The surface this nanobody covers is a patch of strands and neighbouring loops, including the start of the chain, on a DUF4160 domain-containing protein from Geomonas. Structures and binding effects alike are predicted by computation, and none has been measured.

The target sequence: MPIISMFFGVIVYMFSHEEKGPSPPHVHAAYGDDYAIFSIQDGVLLEGKLPENKQILVQAWIEIHKEDLQADWCLAVSGQTPLPIKPLD

The starting nanobody: QVQLQESGGGLVQAGGSLRLSCKASGIISSIDAMTWYRQAPGKERELVALIDTNGYTNTVDSVKGRFTISRDNVQNTVYLEMNNLKPEDTAVYYCNAENVRRFKNYWGQGTQVTVSS

This is the structural model for those sequences.
Amino acid sequence: MPIISMFFGVIVYMFSHEEKGPSPPHVHAAYGDDYAIFSIQDGVLLEGKLPENKQILVQAWIEIHKEDLQADWCLAVSGQTPLPIKPLD
Amino acid sequence: QVQLQESGGGLVQAGGSLRLSCKASGIISSIDAMTWYRQAPGKERELVALIDTNGYTNTVDSVKGRFTISRDNVQNTVYLEMNNLKPEDTAVYYCNAENVRRFKNYWGQGTQVTVSS
Repeated sequence: MPIISMFFGVIVYMFSHEEKGPSPPHVHAAYGDDYAIFSIQDGVLLEGKLPENKQILVQAWIEIHKEDLQADWCLAVSGQTPLPIKPLD
Repeated sequence: QVQLQESGGGLVQAGGSLRLSCKASGIISSIDAMTWYRQAPGKERELVALIDTNGYTNTVDSVKGRFTISRDNVQNTVYLEMNNLKPEDTAVYYCNAENVRRFKNYWGQGTQVTVSS
């Protein structure tokens, strides 16, 4: 488990040791009391919600850093700690 | 269910230091991250600093270099060490614990920090 980025009040997490069956590569995002899960591959909201403006920021951040996120996902599924990724600025 | 208790707030002169504490109790194995927020009068609550279970930390730019977040896993306590305090740091400081995978969080009651010039 770690936090991999933080920007505009959004905290982005990627958990090590994902133990579910086949699931798309994803990140968790938290904003205040709101939580969501986004696909790394296409940025779609998989579960939960954020305020619309924050959701747009997370989706843009995912697109910008897609290759780094995919590499982090490989670390996560192998039980290693994902590395921090540059925040959206 | 998690309970959080903040302490360490108070009145301090500009340039001074305070250390805030947030003690967690209850089902603390479910906590993914601990976060400090603050809310100044007339302003929205804002993120200040965070620490996750692996010890990763981050702080917002406005307090970077002045505030340090740390954790004592034996005491289940997170600290916010605040140095070189400024009047604009005056706020109620809140501790938050997150169970991200269950879309849950828990708030403390808050502790007042007042920085006088």

Numbering runs sequentially along each chain and follows no antibody scheme. Each candidate is made from the best design so far, the incumbent, and compared with it. Changes are always in the binder, whose three recognition loops are CDR1, CDR2 and CDR3.

Phe103, in CDR3, lies against the target's Tyr35, Ala36, Ile37, Glu47 and Gly48. Tyrosine in place of Phe103 makes a better binder: agree or disagree? Disagree; it is predicted to bind worse. The tyrosine keeps Tyr35 and hydrogen-bonds to Glu47, but leaves the rest, and the binder's Thr53 loses the target's Met1. The new bond seems a poor trade for broad nonpolar contact.

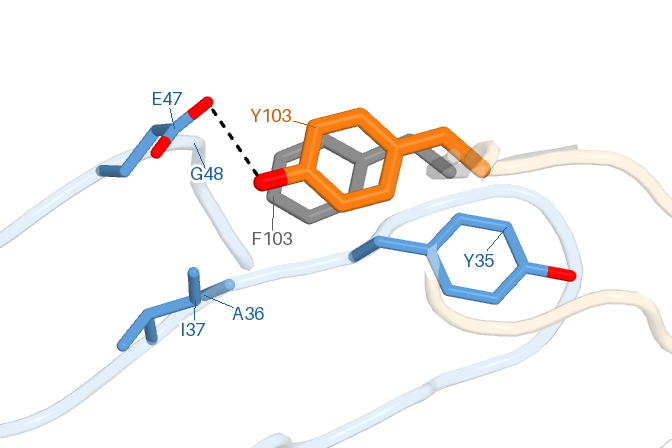
Tyrosine (orange) in place of Phe103 (gray), with the target's Tyr35, Ala36, Ile37, Glu47 and Gly48 in blue. Each close-up shows one of several predicted models, with close polar atoms joined by dashes; some don't hold up in repeat predictions, and the text doesn't count them.

Asp32, in CDR1, touches the target's Met1 and Phe15. Does tyrosine in place of Asp32 gain or lose affinity? It loses a great deal of predicted affinity. The candidate cannot be placed reliably on the target, so its contacts are unknown. The ring may be too bulky for this spot.

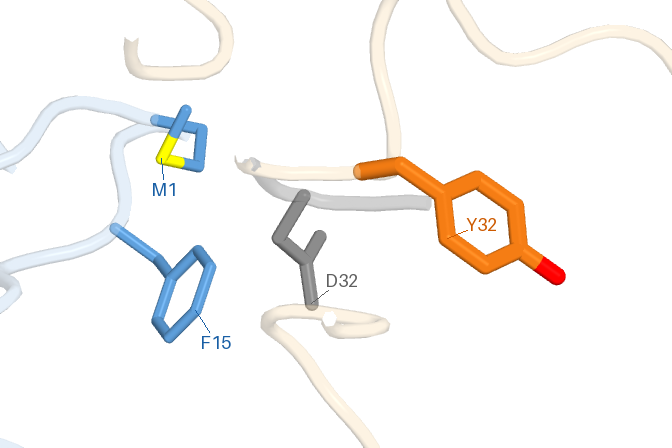
Tyrosine in place of Asp32, laid onto the earlier design's pose, with the target's Met1 and Phe15.

Val100, in CDR3, sits among the target's Tyr13, Phe15, His28 and Tyr35. With tryptophan in place of Val100, does the binder hold on more tightly? Seemingly not; its modelled grip loosens sharply, and no dependable arrangement emerges. Valine probably fills a space between these rings that cannot take a much larger side chain.

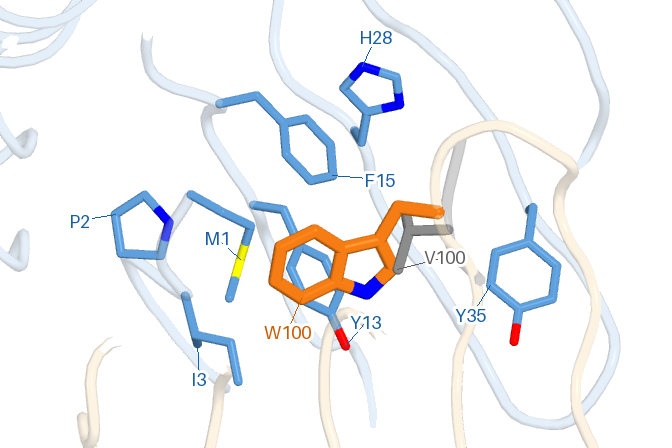
Tryptophan in place of Val100, laid onto the earlier design's pose, with target residues including Tyr13, Phe15, His28 and Tyr35.

Thr53, in CDR2, rests against the target's Met1. Which way does binding move with aspartate in place of Thr53? Neither way, by the prediction, and the incumbent stays. Aspartate keeps the contact and adds a hydrogen bond to Met1's backbone, while the binder's Glu98 loses its bond to the target's Tyr35. Gain and loss may cancel.

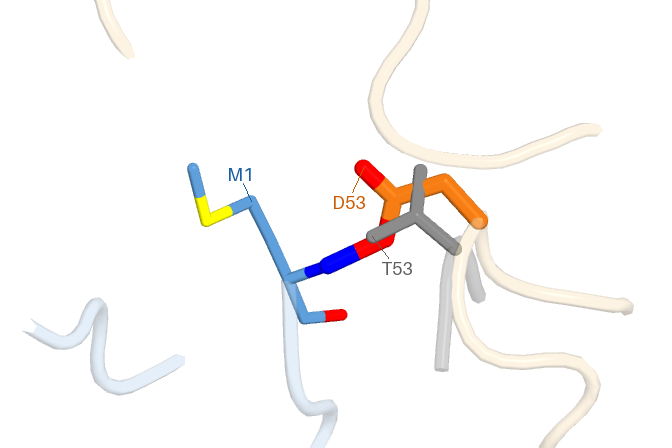
Aspartate in place of Thr53, beside the target's Met1.

Tyr56, in CDR2, leans on the target's Ile3 and Pro84. Would glycine in place of Tyr56 bind more weakly or more strongly? Far more weakly, the model suggests, and the binder's position becomes uncertain. Glycine has no side chain to cover these nonpolar residues, and may also make the loop floppier.

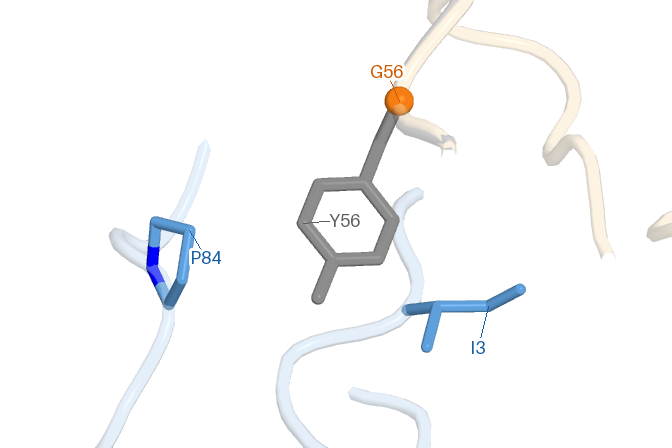
Glycine in place of Tyr56, laid onto the earlier design's pose, with the target's Ile3 and Pro84.

Asp52, in CDR2, touches the target's Ile3 and hydrogen-bonds to its backbone, while Phe103 spans the target's Tyr35 to Ile37, Glu47 and Gly48. Do glutamate in place of Asp52 and leucine in place of Phe103 together leave the target more firmly bound? No, much less firmly in the prediction, with no trustworthy pose. Longer glutamate might overshoot the backbone, or branched leucine might fit poorly, but the effects cannot be separated.

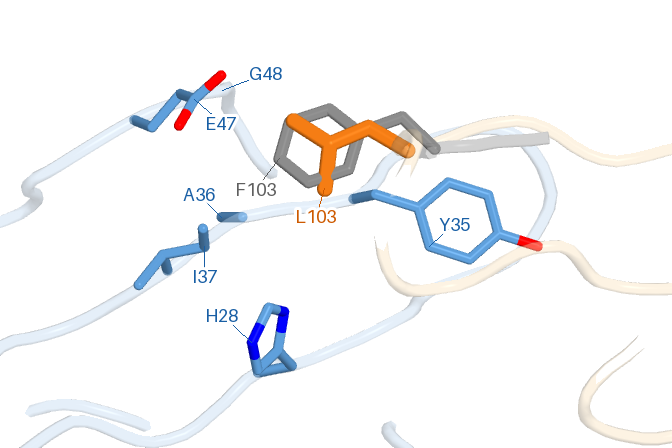
Leucine in place of Phe103, with target residues including Tyr35, Ile37 and Glu47.

In CDR3, Arg101 touches the target's Phe15, and Asn105 hydrogen-bonds to the target's Asp33 and Gly32 backbone. Asparagine in place of Arg101, with serine in place of Asn105, makes a better binder: agree or disagree? Disagree; computed binding is far worse, and the model finds no convincing placement. Both side chains shorten and may fall short of their partners, though this candidate cannot single out either.

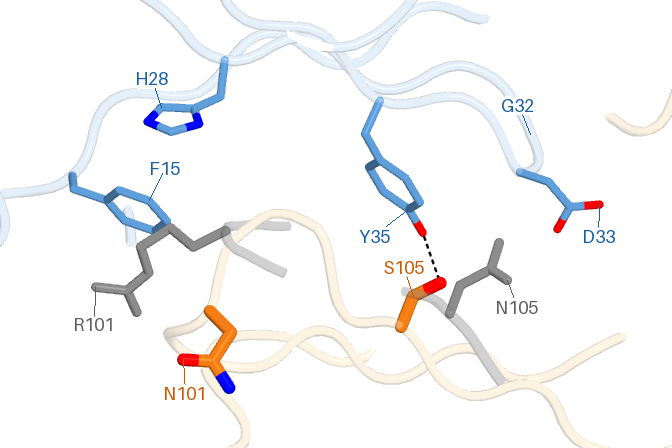
Asparagine in place of Arg101 and serine in place of Asn105, with target residues including Phe15, Gly32 and Asp33.

Tyr56 still covers the target's Ile3 and Pro84. Is affinity gained or lost with lysine in place of Tyr56? It is predicted to be lost. Lysine only grazes both residues, and the binder's Leu50 and Thr53 slip off the target's Met6 and Met1, respectively. A flexible, charged chain appears a poor substitute for a flat ring here.

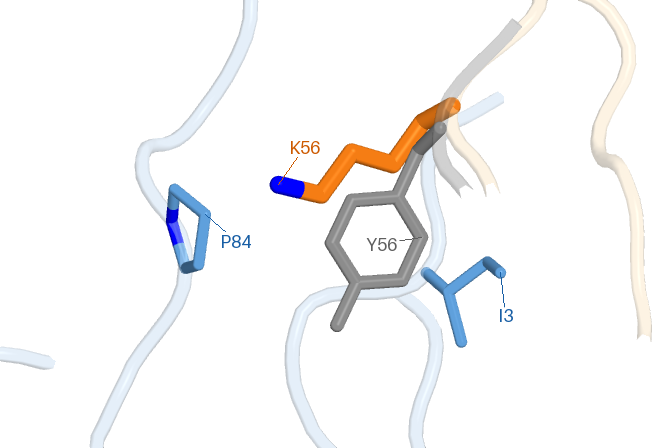
Lysine in place of Tyr56, with the target's Ile3 and Pro84.

Asn54, in CDR2, just brushes the target's Met1, Pro2 and Thr81. Does valine in place of Asn54 give a tighter hold? Seemingly yes; predicted binding improves, and this candidate becomes the incumbent. Valine makes only faint contact with Met1, so the contacts do not explain the gain.

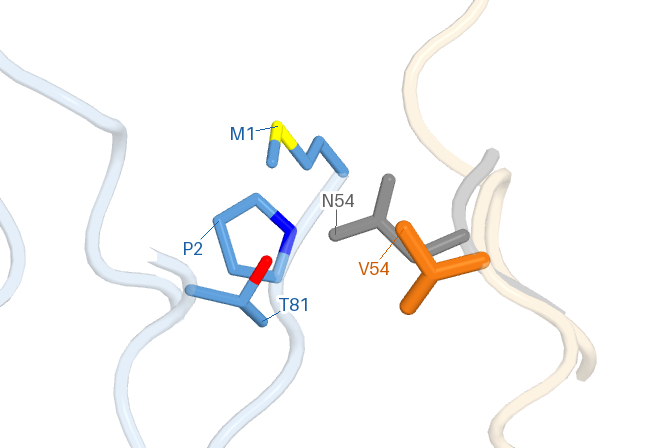
Valine in place of Asn54, near the target's Met1, Pro2 and Thr81.

Glu98, in CDR3, hydrogen-bonds to the target's Tyr13 and Tyr35 and lies against the latter. In which direction does glutamine in place of Glu98 send binding? Upward in the model, so Gln98 joins Val54 in the incumbent. Glutamine keeps only the bond to Tyr13. The binder's Asn105 gains contact with the target's Tyr35, and its Ala33 draws away from Tyr13. A neutral amide may cost less to bury than a charge, especially near the target's acidic Asp33.

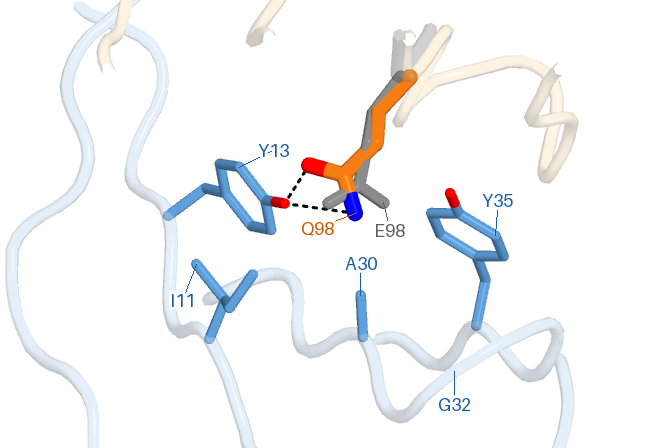
Glutamine in place of Glu98, with target residues including Tyr13, Gly32 and Tyr35.

Ala33, in CDR1, now scarcely reaches the target's Ile3 and Tyr13, and Asn58, in CDR2, touches the target's Met6. Would serine in place of Ala33, with aspartate in place of Asn58, bind more weakly or more strongly? More strongly, as computed, and both changes are carried forward. Serine meets Tyr13 and hydrogen-bonds to it, while the binder's Gln98 gives up its own bond there. Aspartate stays on Met6, joined by the binder's Val60. The new hydroxyl plausibly helps, but neither change is tested alone.

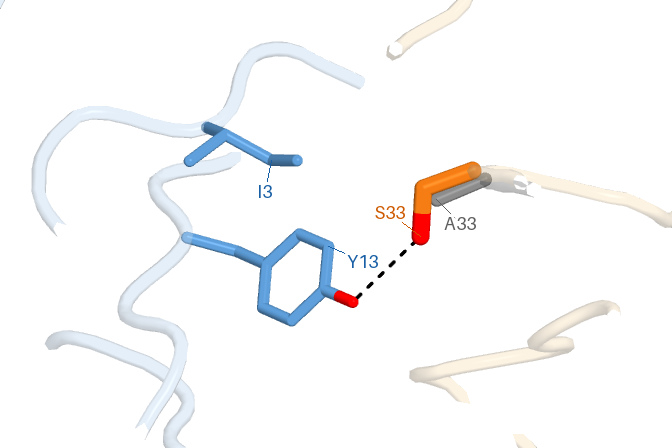
Serine in place of Ala33, with the target's Ile3 and Tyr13.

Asn105 now touches the target's Tyr35 as well as bonding to its Asp33 and Gly32 backbone. Does serine in place of Asn105, on its own, leave the target more firmly bound? No, about as firmly by prediction, so asparagine stays. Serine keeps the Gly32 bond and touches Asp33, but hydrogen-bonds to Tyr35 instead, and the binder's Phe103 loses the target's Ala36. One polar link seems to replace another. This casts suspicion on Asn101 in the earlier pairing, although the incumbent has since changed.

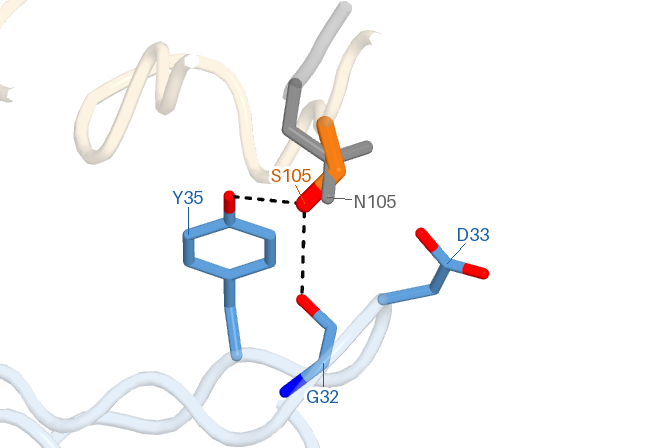
Serine in place of Asn105, with the target's Gly32, Asp33 and Tyr35.

Lys104, in CDR3, makes a backbone hydrogen bond to the target's Tyr35. Arginine in place of Lys104 makes a better binder: agree or disagree? Disagree; predicted binding is about equal, and lysine is kept. Arginine makes the same bond, probably because a backbone link depends little on which long, positive side chain is attached.

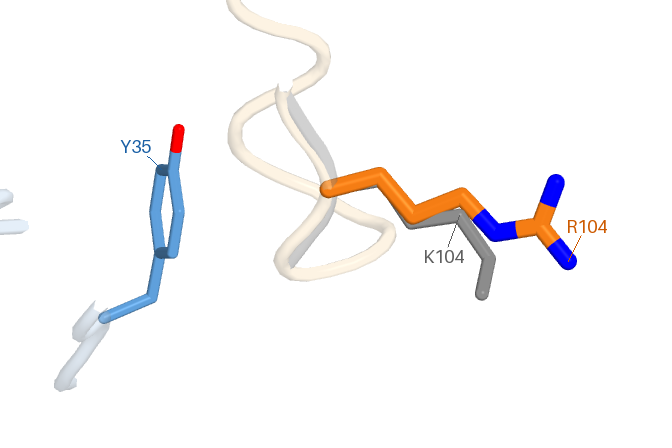
Arginine in place of Lys104, beside the target's Tyr35.

Phe103 covers the target's Tyr35 to Ile37, Glu47 and Gly48, and Asn105 meets the target's Gly32, Asp33 and Tyr35. Do methionine in place of Phe103 and serine in place of Asn105 gain or lose affinity? Neither; modelled affinity is much the same, and the incumbent stands. Methionine retains Tyr35, Ile37 and Glu47, serine repeats its previous contacts, and the binder's Asp52 loses the target's Pro2. Since serine alone makes little difference, methionine seems tolerated, perhaps because it is nonpolar and flexible enough to follow the surface.

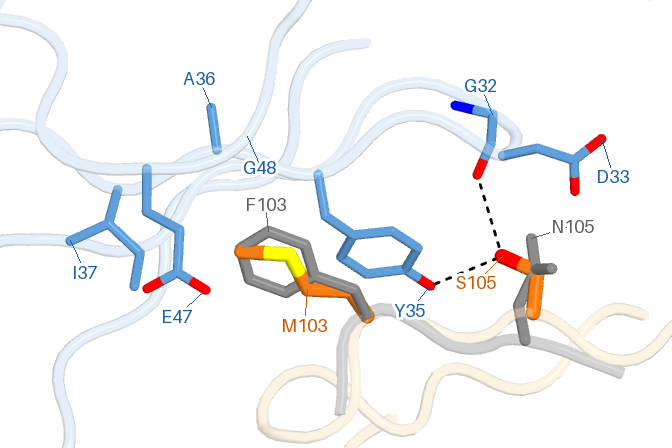
Methionine in place of Phe103 and serine in place of Asn105, with target residues including Asp33, Tyr35, Ile37 and Glu47.

Tyr56 continues to rest on the target's Ile3 and Pro84. With threonine in place of Tyr56, does the binder hold on more tightly? Seemingly not; its predicted grip loosens. Threonine skims Ile3 and misses Pro84. The binder's Thr53 gains contact with the target's Met1, but its Val60 leaves Met6. Like glycine and lysine, threonine lacks the broad face this spot appears to need.

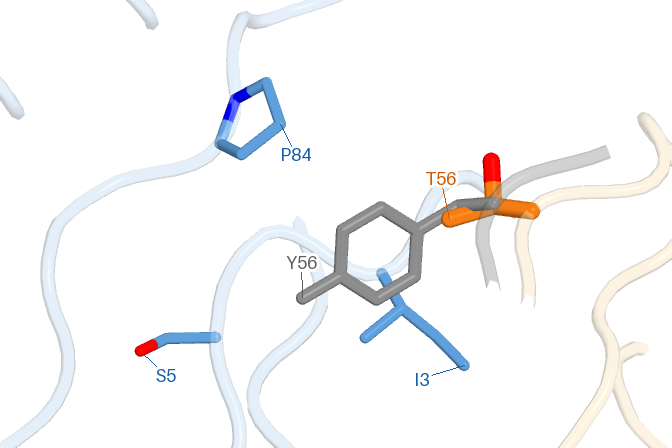
Threonine in place of Tyr56, with the target's Ile3, Ser5 and Pro84.

Val54 now rests against the target's Pro2. Which way does binding go with asparagine in place of Val54, restoring the original residue? There is no clear computed shift, and valine stays. Asparagine again lightly brushes the target's Met1, Pro2 and Thr81. Valine's earlier advantage may therefore depend on the rest of the design.

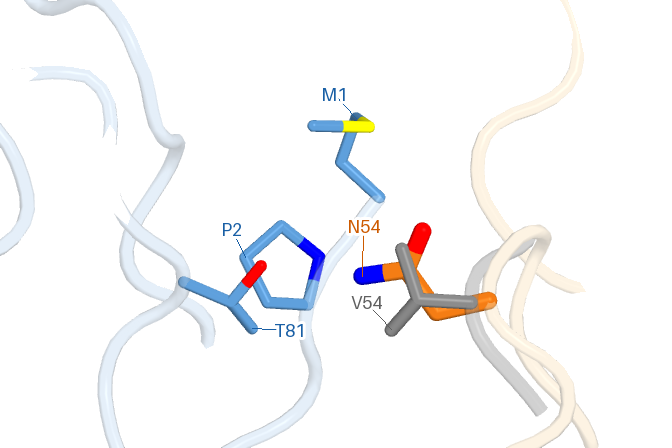
Asparagine in place of Val54, near the target's Met1, Pro2 and Thr81.

Leu50, in CDR2, touches the target's Ile3, Met6 and Ile11. Would valine in place of Leu50 bind more weakly or more strongly? Probably neither; the predictions are roughly equal, and leucine remains. Valine holds Ile3 and Ile11, though both it and the binder's Val60 lose Met6. Keeping nonpolar contact with the isoleucines may be enough.

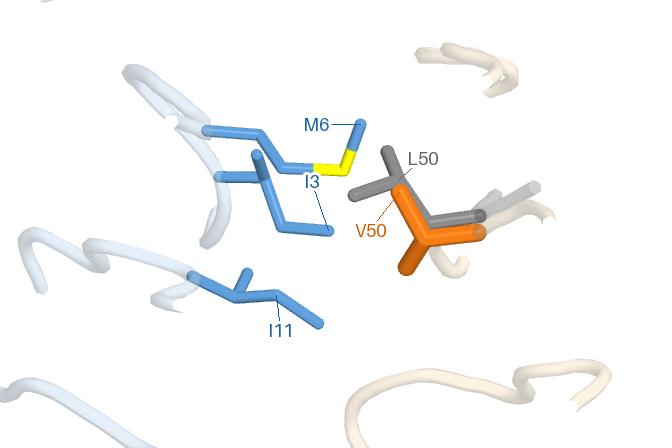
Valine in place of Leu50, with the target's Ile3, Met6 and Ile11.

The best design overall carries Ser33, Val54, Gln98 and Asp58. It is predicted to bind far better than the start, and its interface is modelled with confidence.

Its sequence: QVQLQESGGGLVQAGGSLRLSCKASGIISSIDSMTWYRQAPGKERELVALIDTVGYTDTVDSVKGRFTISRDNVQNTVYLEMNNLKPEDTAVYYCNAQNVRRFKNYWGQGTQVTVSS

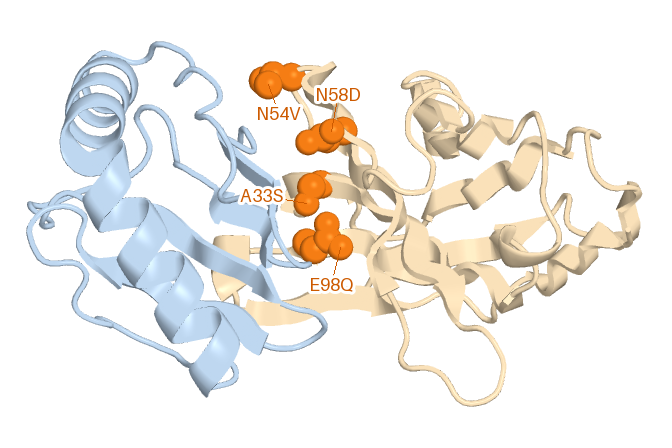
The final complex, with the target pale blue, the binder pale orange and the side chains that differ from the start as orange spheres.

What does this target want from a binder? The predictions favor well-fitted nonpolar contact. Binder position 56 does best with its aromatic ring over the target's Ile3 and Pro84, while glycine, lysine and threonine all do worse. Position 100 suits compact valine among the target's Tyr13, His28 and Tyr35. Position 103 suits phenylalanine, or apparently methionine, across the target's Tyr35 and Ile37. Leucine or valine serves at 50, beside framework Leu47, against the target's Ile11.

Among the binder's polar positions, the predictions favor neutral glutamine over glutamate at 98, and Ser33, bonded to the target's Tyr13, as a pair with Asp58. They tolerate serine at 105, arginine at 104 and aspartate at 53, and the preference at 54 is uncertain. The best design also keeps hydrogen bonds from Asp52 to the target's Ile3 backbone and from framework Trp107 to the target's Asp33.

The predictions argue against tyrosine at binder position 32, tryptophan at 100 and an added hydroxyl at 103, as well as the pairings of Glu52 with Leu103 and Asn101 with Ser105. They favor keeping the nonpolar fit intact over giving it up for a new hydrogen bond.